Designing a minibinder against RNA polymerase subunit Rpo11

The starting design is a 94-residue minibinder set against the DNA-directed RNA polymerase subunit Rpo11 from Thermoplasmata. The structures and outcomes here all come from prediction, and real binding may differ.

Target sequence: MEIVVKKNTKKEIEFEVIDENTILNPLKQKLLTNKDVEYAEWSIDHPLLSNPTFYVRVKKGGAKEAVKKAIEELKKEIDTLRKKMEE

Starting binder sequence: SLEKILYFMLVAIVLGEDKEFEDFIKELKKSLKEGKSLKKYASKKDKDGNLIIWEREIKYDGETYFVEIILKDGKLYLVIKDENGNVEFRLRLN

Predicted complex (target, then binder):
């Protein structure tokens, strides 16, 4: 998976995802459960010629911190599921 | 796997929070914009001939991976590769 950051400010993050997009919907859904997140979405400007672009904007705190928190929560949920399957 | 992708993303984020690492990346970007060679930073080259400027070892699920800064085609990347040199994760830095 390759990531190209397009925008990285306190309140906004935008990045392109290349070759592997399995993260896009899980990350969007997790971010939307966060009250500090104003908007989270991904889109493809041209389905045949472009890669997905993920965008997030927060109304409180930092966008980087919101993304980090979302990733940590997703990882914890998957770790829990994996542990149950091994039992 | 999604879990491994999430872990590698966390590694990249935590590394980006390190001030010394951030200052080093800024120095590299400045040198590139000034048209300067980055060979003085490189310890070695990867299998494709790209400069490896920075490298650290990490572990995931009992396996060894390498986190590197490389220069490829005039662009800086943070890569995470397995022991065989296969790139599992790549982040463009400039």
């Amino acid at each position: 998976m390759e990531i190209v950051v397009k925008k990285n400010t306190k309140k906004e993050i935008e990045f392109e995802v290349i070759d592997e997009n399995t993260i896009l919907n899980p990350l969007k859904q997790k971010l939307l459960t966060n009250k500090d997140v104003e908007y989270a979405e991904w889109s493809i400007d041209h389905p045949l010629l472009s890669n997905p672009t993920f965008y997030v904007r927060v109304k409180k705190g930092g966008a980087k911190e919101a993304v980090k928190k979302a990733i940590e929560e997703l990882k914890k949920e998957i770790d829990t599921l994996r542990k149950k399957m091994e039992e | 796997s999604l879990e491994k992708i999430l872990y590698f993303m966390l590694v990249a984020i935590v590394l980006g929070e390190d001030k010394e690492f951030e200052d080093f990346i800024k120095e590299l970007k400045k040198s590139l914009k000034e048209g300067k060679s980055l060979k003085k930073y490189a310890s070695k080259k990867d299998k494709d001939g790209n400069l490896i400027i920075w490298e650290r070892e990490i572990k995931y699920d009992g396996e060894t991976y390498f986190v590197e800064i490389i220069l490829k085609d005039g662009k800086l990347y943070l890569v995470i590769k397995d022991e065989n040199g296969n790139v599992e994760f790549r982040l463009r830095l400039n």

The binder's first helix lays L2, L6, M9, L10 and I13 along a helical face of the target that includes I23, K68, I71, L74, K75 and I78. Its fifth strand, from E88 to R92, pairs with the target's first strand through backbone hydrogen bonds to M1 and I3. Salt bridges join binder E3 to target R82, binder E17 to target K68, and binder R90 to target E2. Each trial makes substitutions in the working design, the best binder so far.

1. Would E3D, F89S and R90E together mature affinity? No, predicted affinity erodes sharply. The variant cannot be placed on the target with confidence, so its contacts are unknown. Plausibly, serine gives up phenylalanine's packing on target M1 and I3, and glutamate repels target E2 where arginine attracted it, but the substitutions cannot be judged separately.

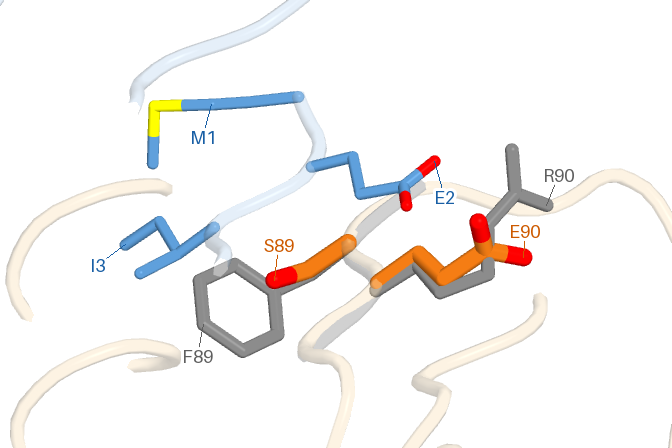
R90E and F89S, laid onto the earlier design's pose, near target M1, E2 and I3, with old side chains gray, new ones orange and target residues blue. Dashes in these pictures mark polar contacts in a single prediction; the text counts only contacts that most of the models share.

2. Is the binder worse after V14K? No, it is predicted to bind better, and K14 is kept. Valine only grazes target K68 and lysine makes no lasting contact, so the interface does not explain the gain.

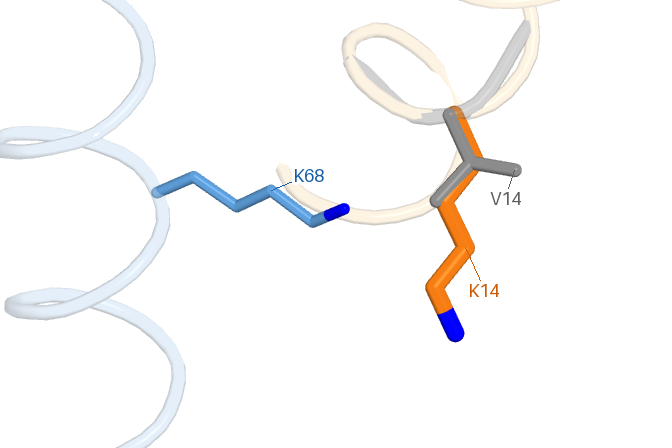
V14K beside target K68.

3. True or false: Y7F, G16M and E17M make a weaker binder. False, predicted binding strengthens, and all three are kept. M17 trades a salt bridge with target K68 for packing on K64, E65 and K68, whose long carbon stems may suit methionine. Binder I13 gains contact with target K64, and binder K14 with target K68. M16 brushes target V5, N8 and K64, while F7 eases away from target K75. No single substitution can take the credit.

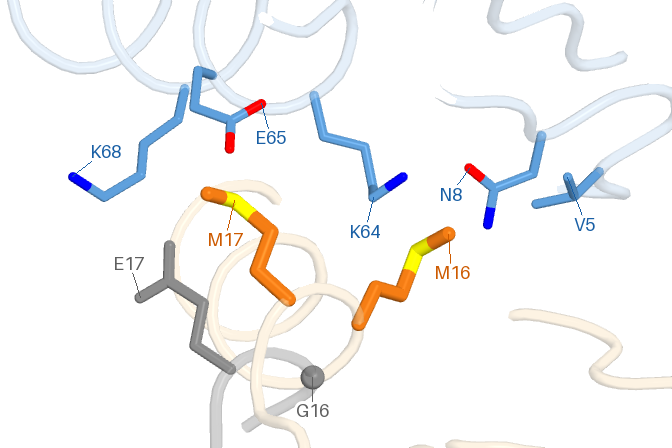
E17M and G16M with target V5, N8, K64, E65 and K68.

4. Does L91V count as affinity maturation? Yes, predicted affinity rises, and V91 stays. Both side chains pack on target I3, but binder R92 now adds a backbone hydrogen bond to target V5. Valine is compact and favors strands, which may let the pairing run further.

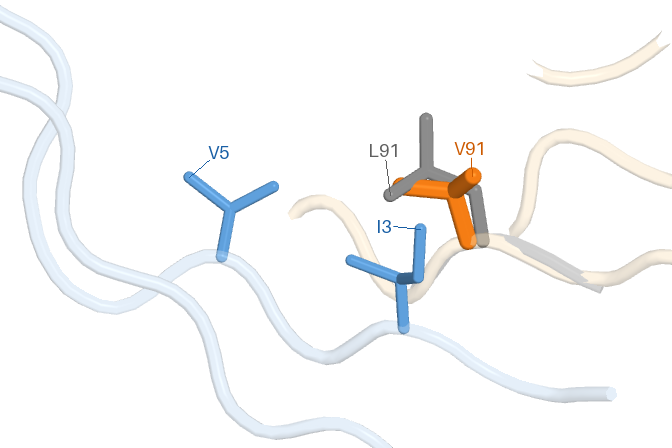
L91V with target I3 and V5.

5. Do L6Y, L10I and R92Y leave a poorer binder than the working design? Yes, it is expected to bind worse. Y6 spreads onto target I23 and I78, but I10 loses target K75. Y92 removes a positive charge near target K6, yet the backbone bond to target V5 goes too. These losses may outweigh the wider packing.

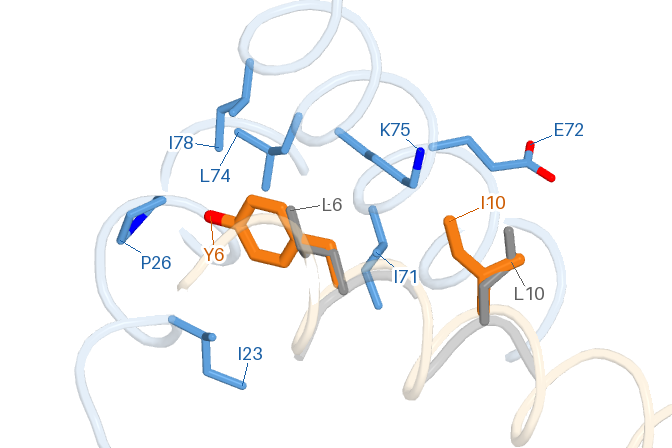
L6Y and L10I among target I23, I71, E72, L74, K75 and I78.

6. True or false: F21M weakens binding. False, the modelled binding is stronger, and M21 joins the working design. Neither side chain, in the binder's second helix, holds a contact with the target, so any benefit is presumably indirect.

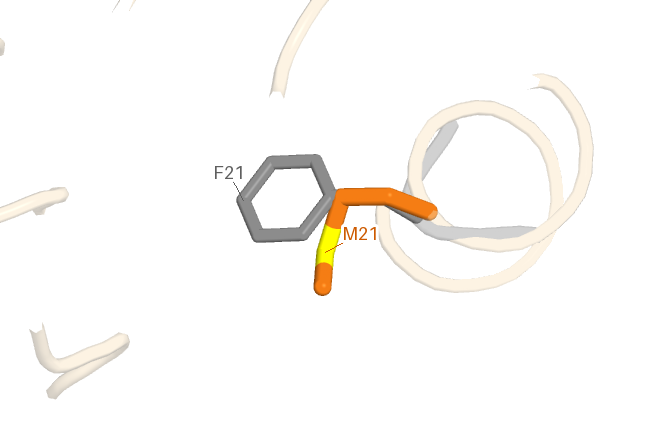
F21M, with no target residue near enough to draw.

7. Would L2V with V91I mature affinity? No, computed affinity falls steeply. Leucine at position 2 rests on target I23 and I78, whereas the shorter valine only skims them and T22. I91 still packs on target I3. Lost reach at position 2 is a likely cause, though it is not tested alone.

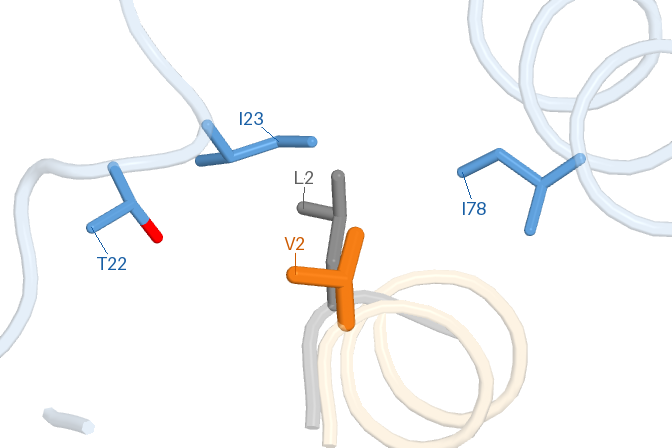
L2V with target T22, I23 and I78.

8. Is the binder worse for I13M and K14L? Yes, it is predicted to bind far worse. M13 keeps target K64, V67 and K68 and adds I71, and L14 lies on target K68 as lysine did. Across the interface, however, binder R92 loses its backbone bond to target V5. Changes in the helix may disturb the strand pairing.

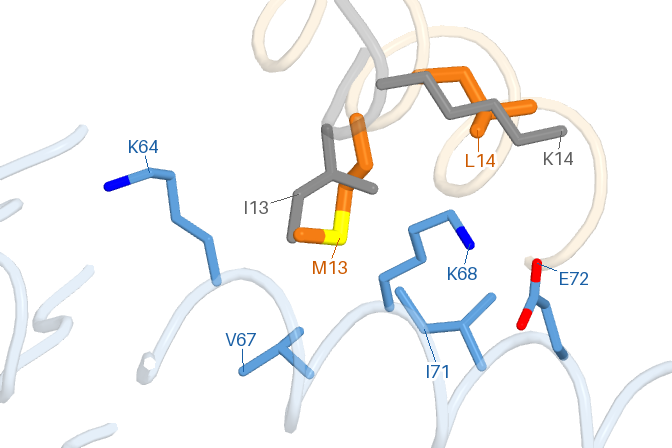
I13M and K14L with target K64, V67, K68, I71 and E72.

9. True or false: S31E makes a weaker binder. False; predicted binding barely shifts, and S31 remains. This position in the second helix has no stable target contact with either side chain.

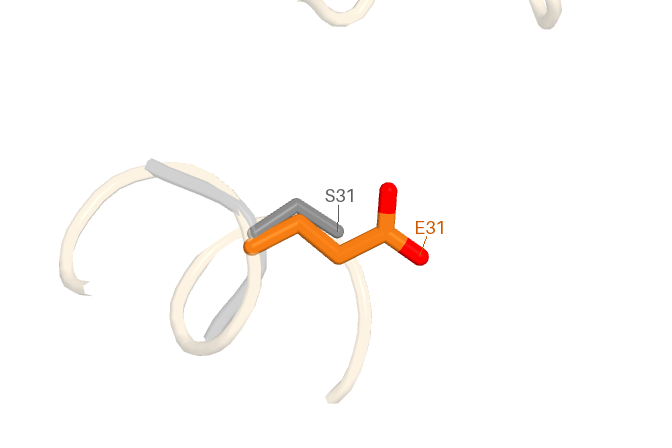
S31E, with no target residue within drawing range.

10. Is R90N an affinity-maturing substitution? No, it erodes predicted affinity severely. Asparagine preserves the backbone bonds to target M1 and I3 and still touches E2, but being neutral it cannot form the salt bridge. Binder L6 and L10 also lose target K75. A positive partner for target E2 seems to help seat the binder.

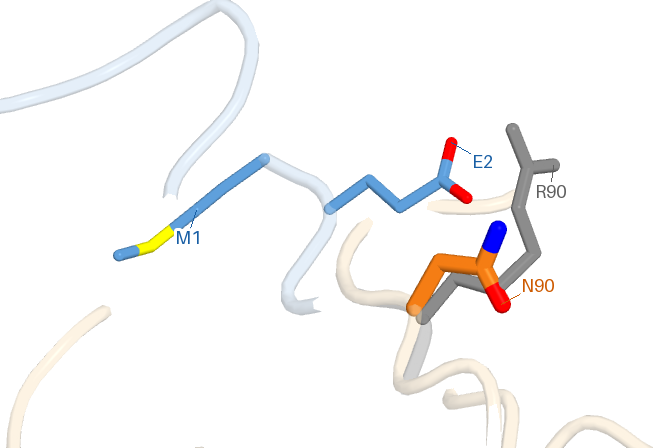
R90N beside target M1 and E2.

11. Do L2I, E3D and L10Y make the binder worse? Yes, modelled binding weakens. D3 retains the salt bridge to target R82, but I2 loses target I78, and Y10 exchanges target K75 for K68. Binder I13 and K14 come away from target V67 and K68, respectively. The helix may fit less snugly with these differently shaped side chains.

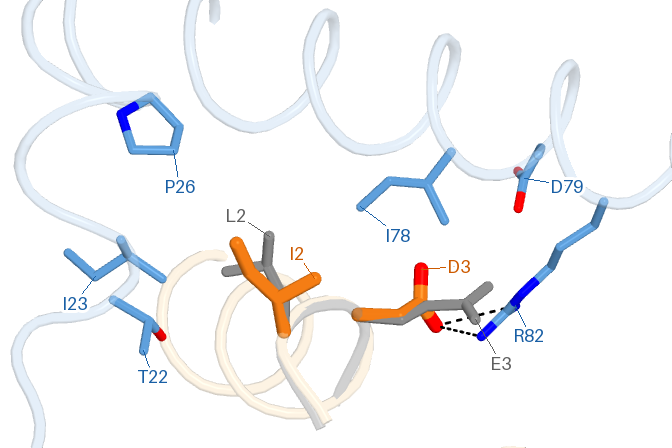
E3D and L2I with target T22, I23, I78, D79 and R82.

12. True or false: I53F and I69L weaken the binder. False, it is predicted to bind more strongly, and both carry forward. They sit in the binder's second and third strands and make no steady target contact before or after. Better internal packing is possible, but the contacts offer no explanation.

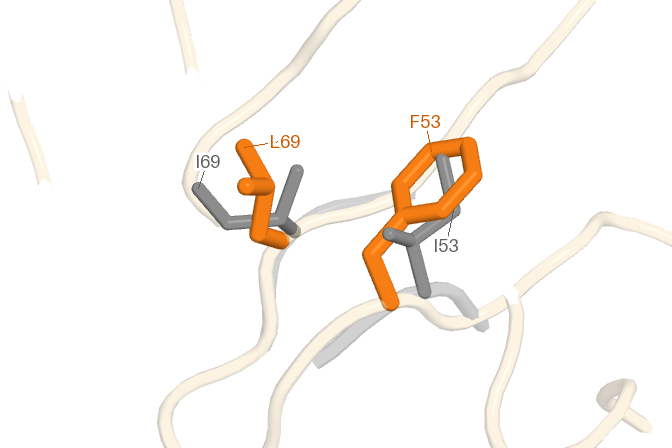
I53F and I69L, with no target residue close enough to show.

13. Would V91E mature affinity? No, expected affinity drops a long way. Glutamate touches target V5 as well as I3, but putting a charge against these nonpolar side chains is probably costly. Binder M9 also loses target I3, and binder L6 and L10 lose target K75, although binder F7 gains it.

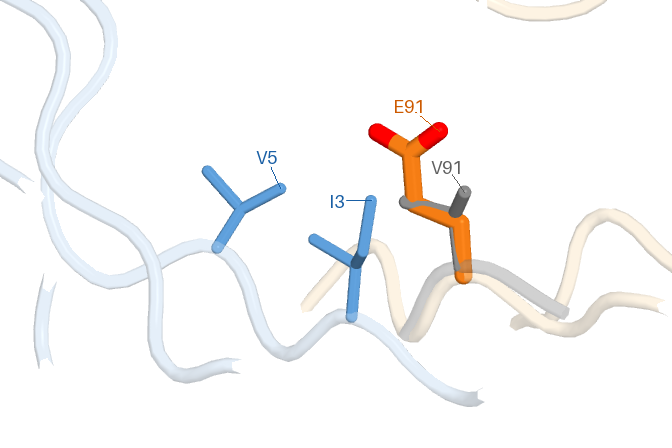
V91E with target I3 and V5.

14. Is the binder worse after F7R? No, it is predicted to bind about the same, so F7 stays. Where phenylalanine hardly meets target K75, arginine packs against it and brings a like charge close. Binder D61 gains a salt bridge to that lysine, and the effects may cancel.

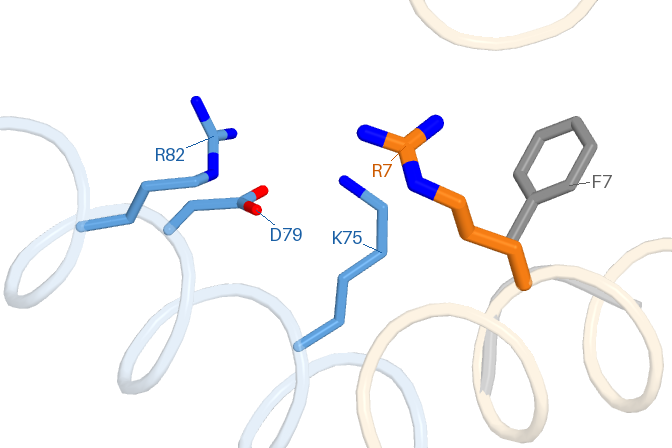
F7R with target K75, D79 and R82.

15. True or false: L6V, M17D and R90Y make a weaker binder. True, predicted binding becomes much weaker. V6 loses target I23 and I71 while picking up I78. D17 forms a salt bridge with target K68 but gives up methionine's packing on E65 and K68, and Y90 forfeits the bridge to target E2. A new bridge from binder E22 to target K64 apparently cannot compensate, and the blame cannot be divided.

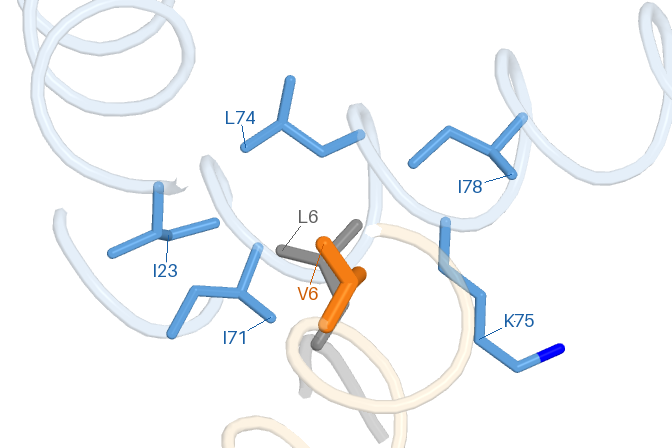
L6V among target I23, I71, L74, K75 and I78.

16. Do I5L and M16E mature affinity? No, computed affinity declines. L5 keeps target M1 but loses E20, and E16 retains only a glancing touch on target N8, leaving V5 and K64. Binder E88 regains its backbone bond to target M1, but the thinner packing may matter more.

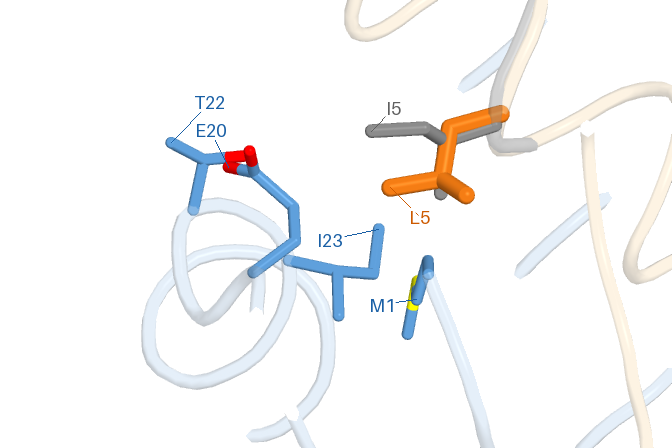
I5L with target M1, E20, T22 and I23.

17. Do Y77R and R90N leave a worse binder? No, predicted binding is about level, and neither is adopted. N90 again lacks the salt bridge to target E2, but R77 in the neighboring fourth strand supplies one, where tyrosine scarcely touched. Binder E88 also bonds to the target M1 backbone. Set beside trial 10, on a slightly earlier working design, this suggests that the positive charge can come from either position.

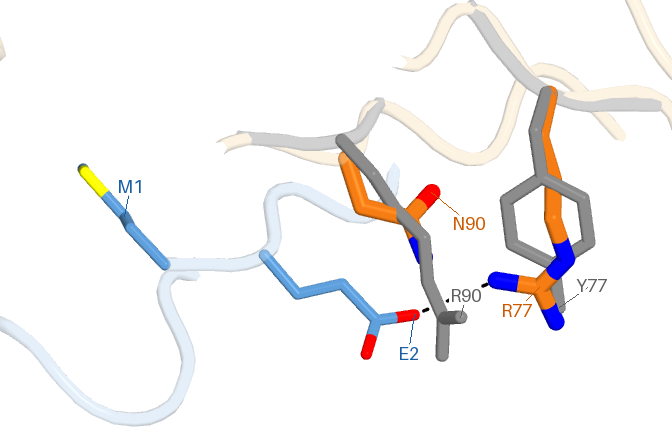
R90N and Y77R with target M1 and E2.

18. True or false: E3S weakens binding. False; the modelled binding hardly moves, and E3 is retained. Glutamate packs on target I78 and pairs with R82, but lies near the like-charged D79. Serine instead hydrogen-bonds to target D79 and R82, apparently an even trade.

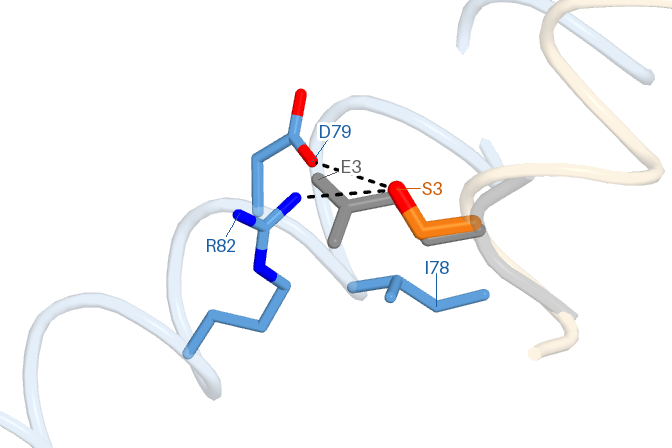
E3S with target I78, D79 and R82.

19. Would E3A mature affinity? No, predicted affinity stays flat, and the working design stands. Alanine only brushes target I78 and R82, and, as with serine, binder F7 takes over from L10 on target K75. Glutamate's salt bridge thus seems worth little overall, perhaps because repulsion from target D79 offsets it.

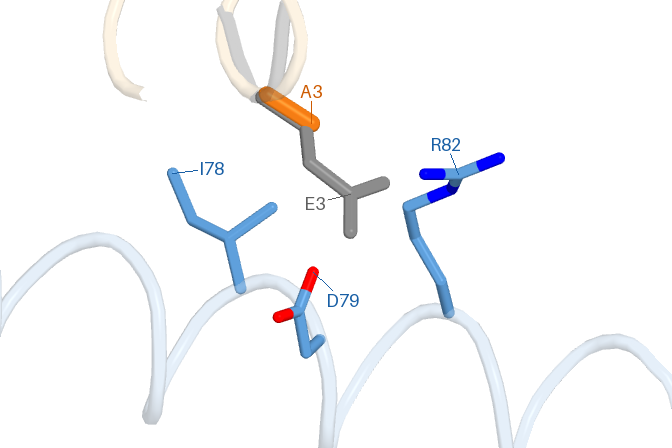
E3A with target I78, D79 and R82.

The best design overall comes from trial 12 and carries Y7F, V14K, G16M, E17M, F21M, I53F, I69L and L91V. It is predicted to bind far better than the starting design, with a confidently modelled interface.

Final binder sequence: SLEKILFFMLVAIKLMMDKEMEDFIKELKKSLKEGKSLKKYASKKDKDGNLIFWEREIKYDGETYFVELILKDGKLYLVIKDENGNVEFRVRLN

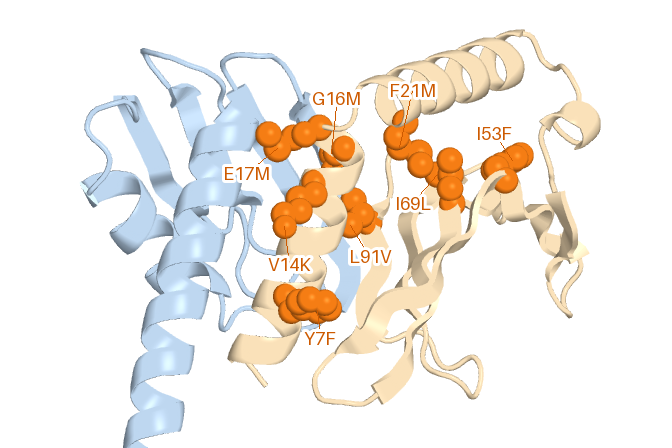
The final complex, with the target pale blue, the binder pale orange and the side chains that differ from the start as orange spheres.

What does this target want from a binder? The predictions favor a nonpolar helix face: leucines at binder positions 2, 6 and 10 covering target I23, I71, L74, K75 and I78, with I5, M9 and I13 alongside and M17 over target K64, E65 and K68. Variants that shorten or reshape these leucines fare worse, though each carries other substitutions.

They also favor a strand paired with the target backbone from M1 to V5, with F89 against target M1 and I3, a compact nonpolar valine at 91, and an arginine at 90, or possibly 77, for target E2. Binder positions 3, 7 and 31 tolerate the alternatives tried alone, while K14, M21 and the F53 and L69 pair help for reasons the contacts leave open. The predictions weigh against a negative charge at 91, against leaving target E2 without a positive partner, and against bulkier helix side chains that come with shorter strand pairing.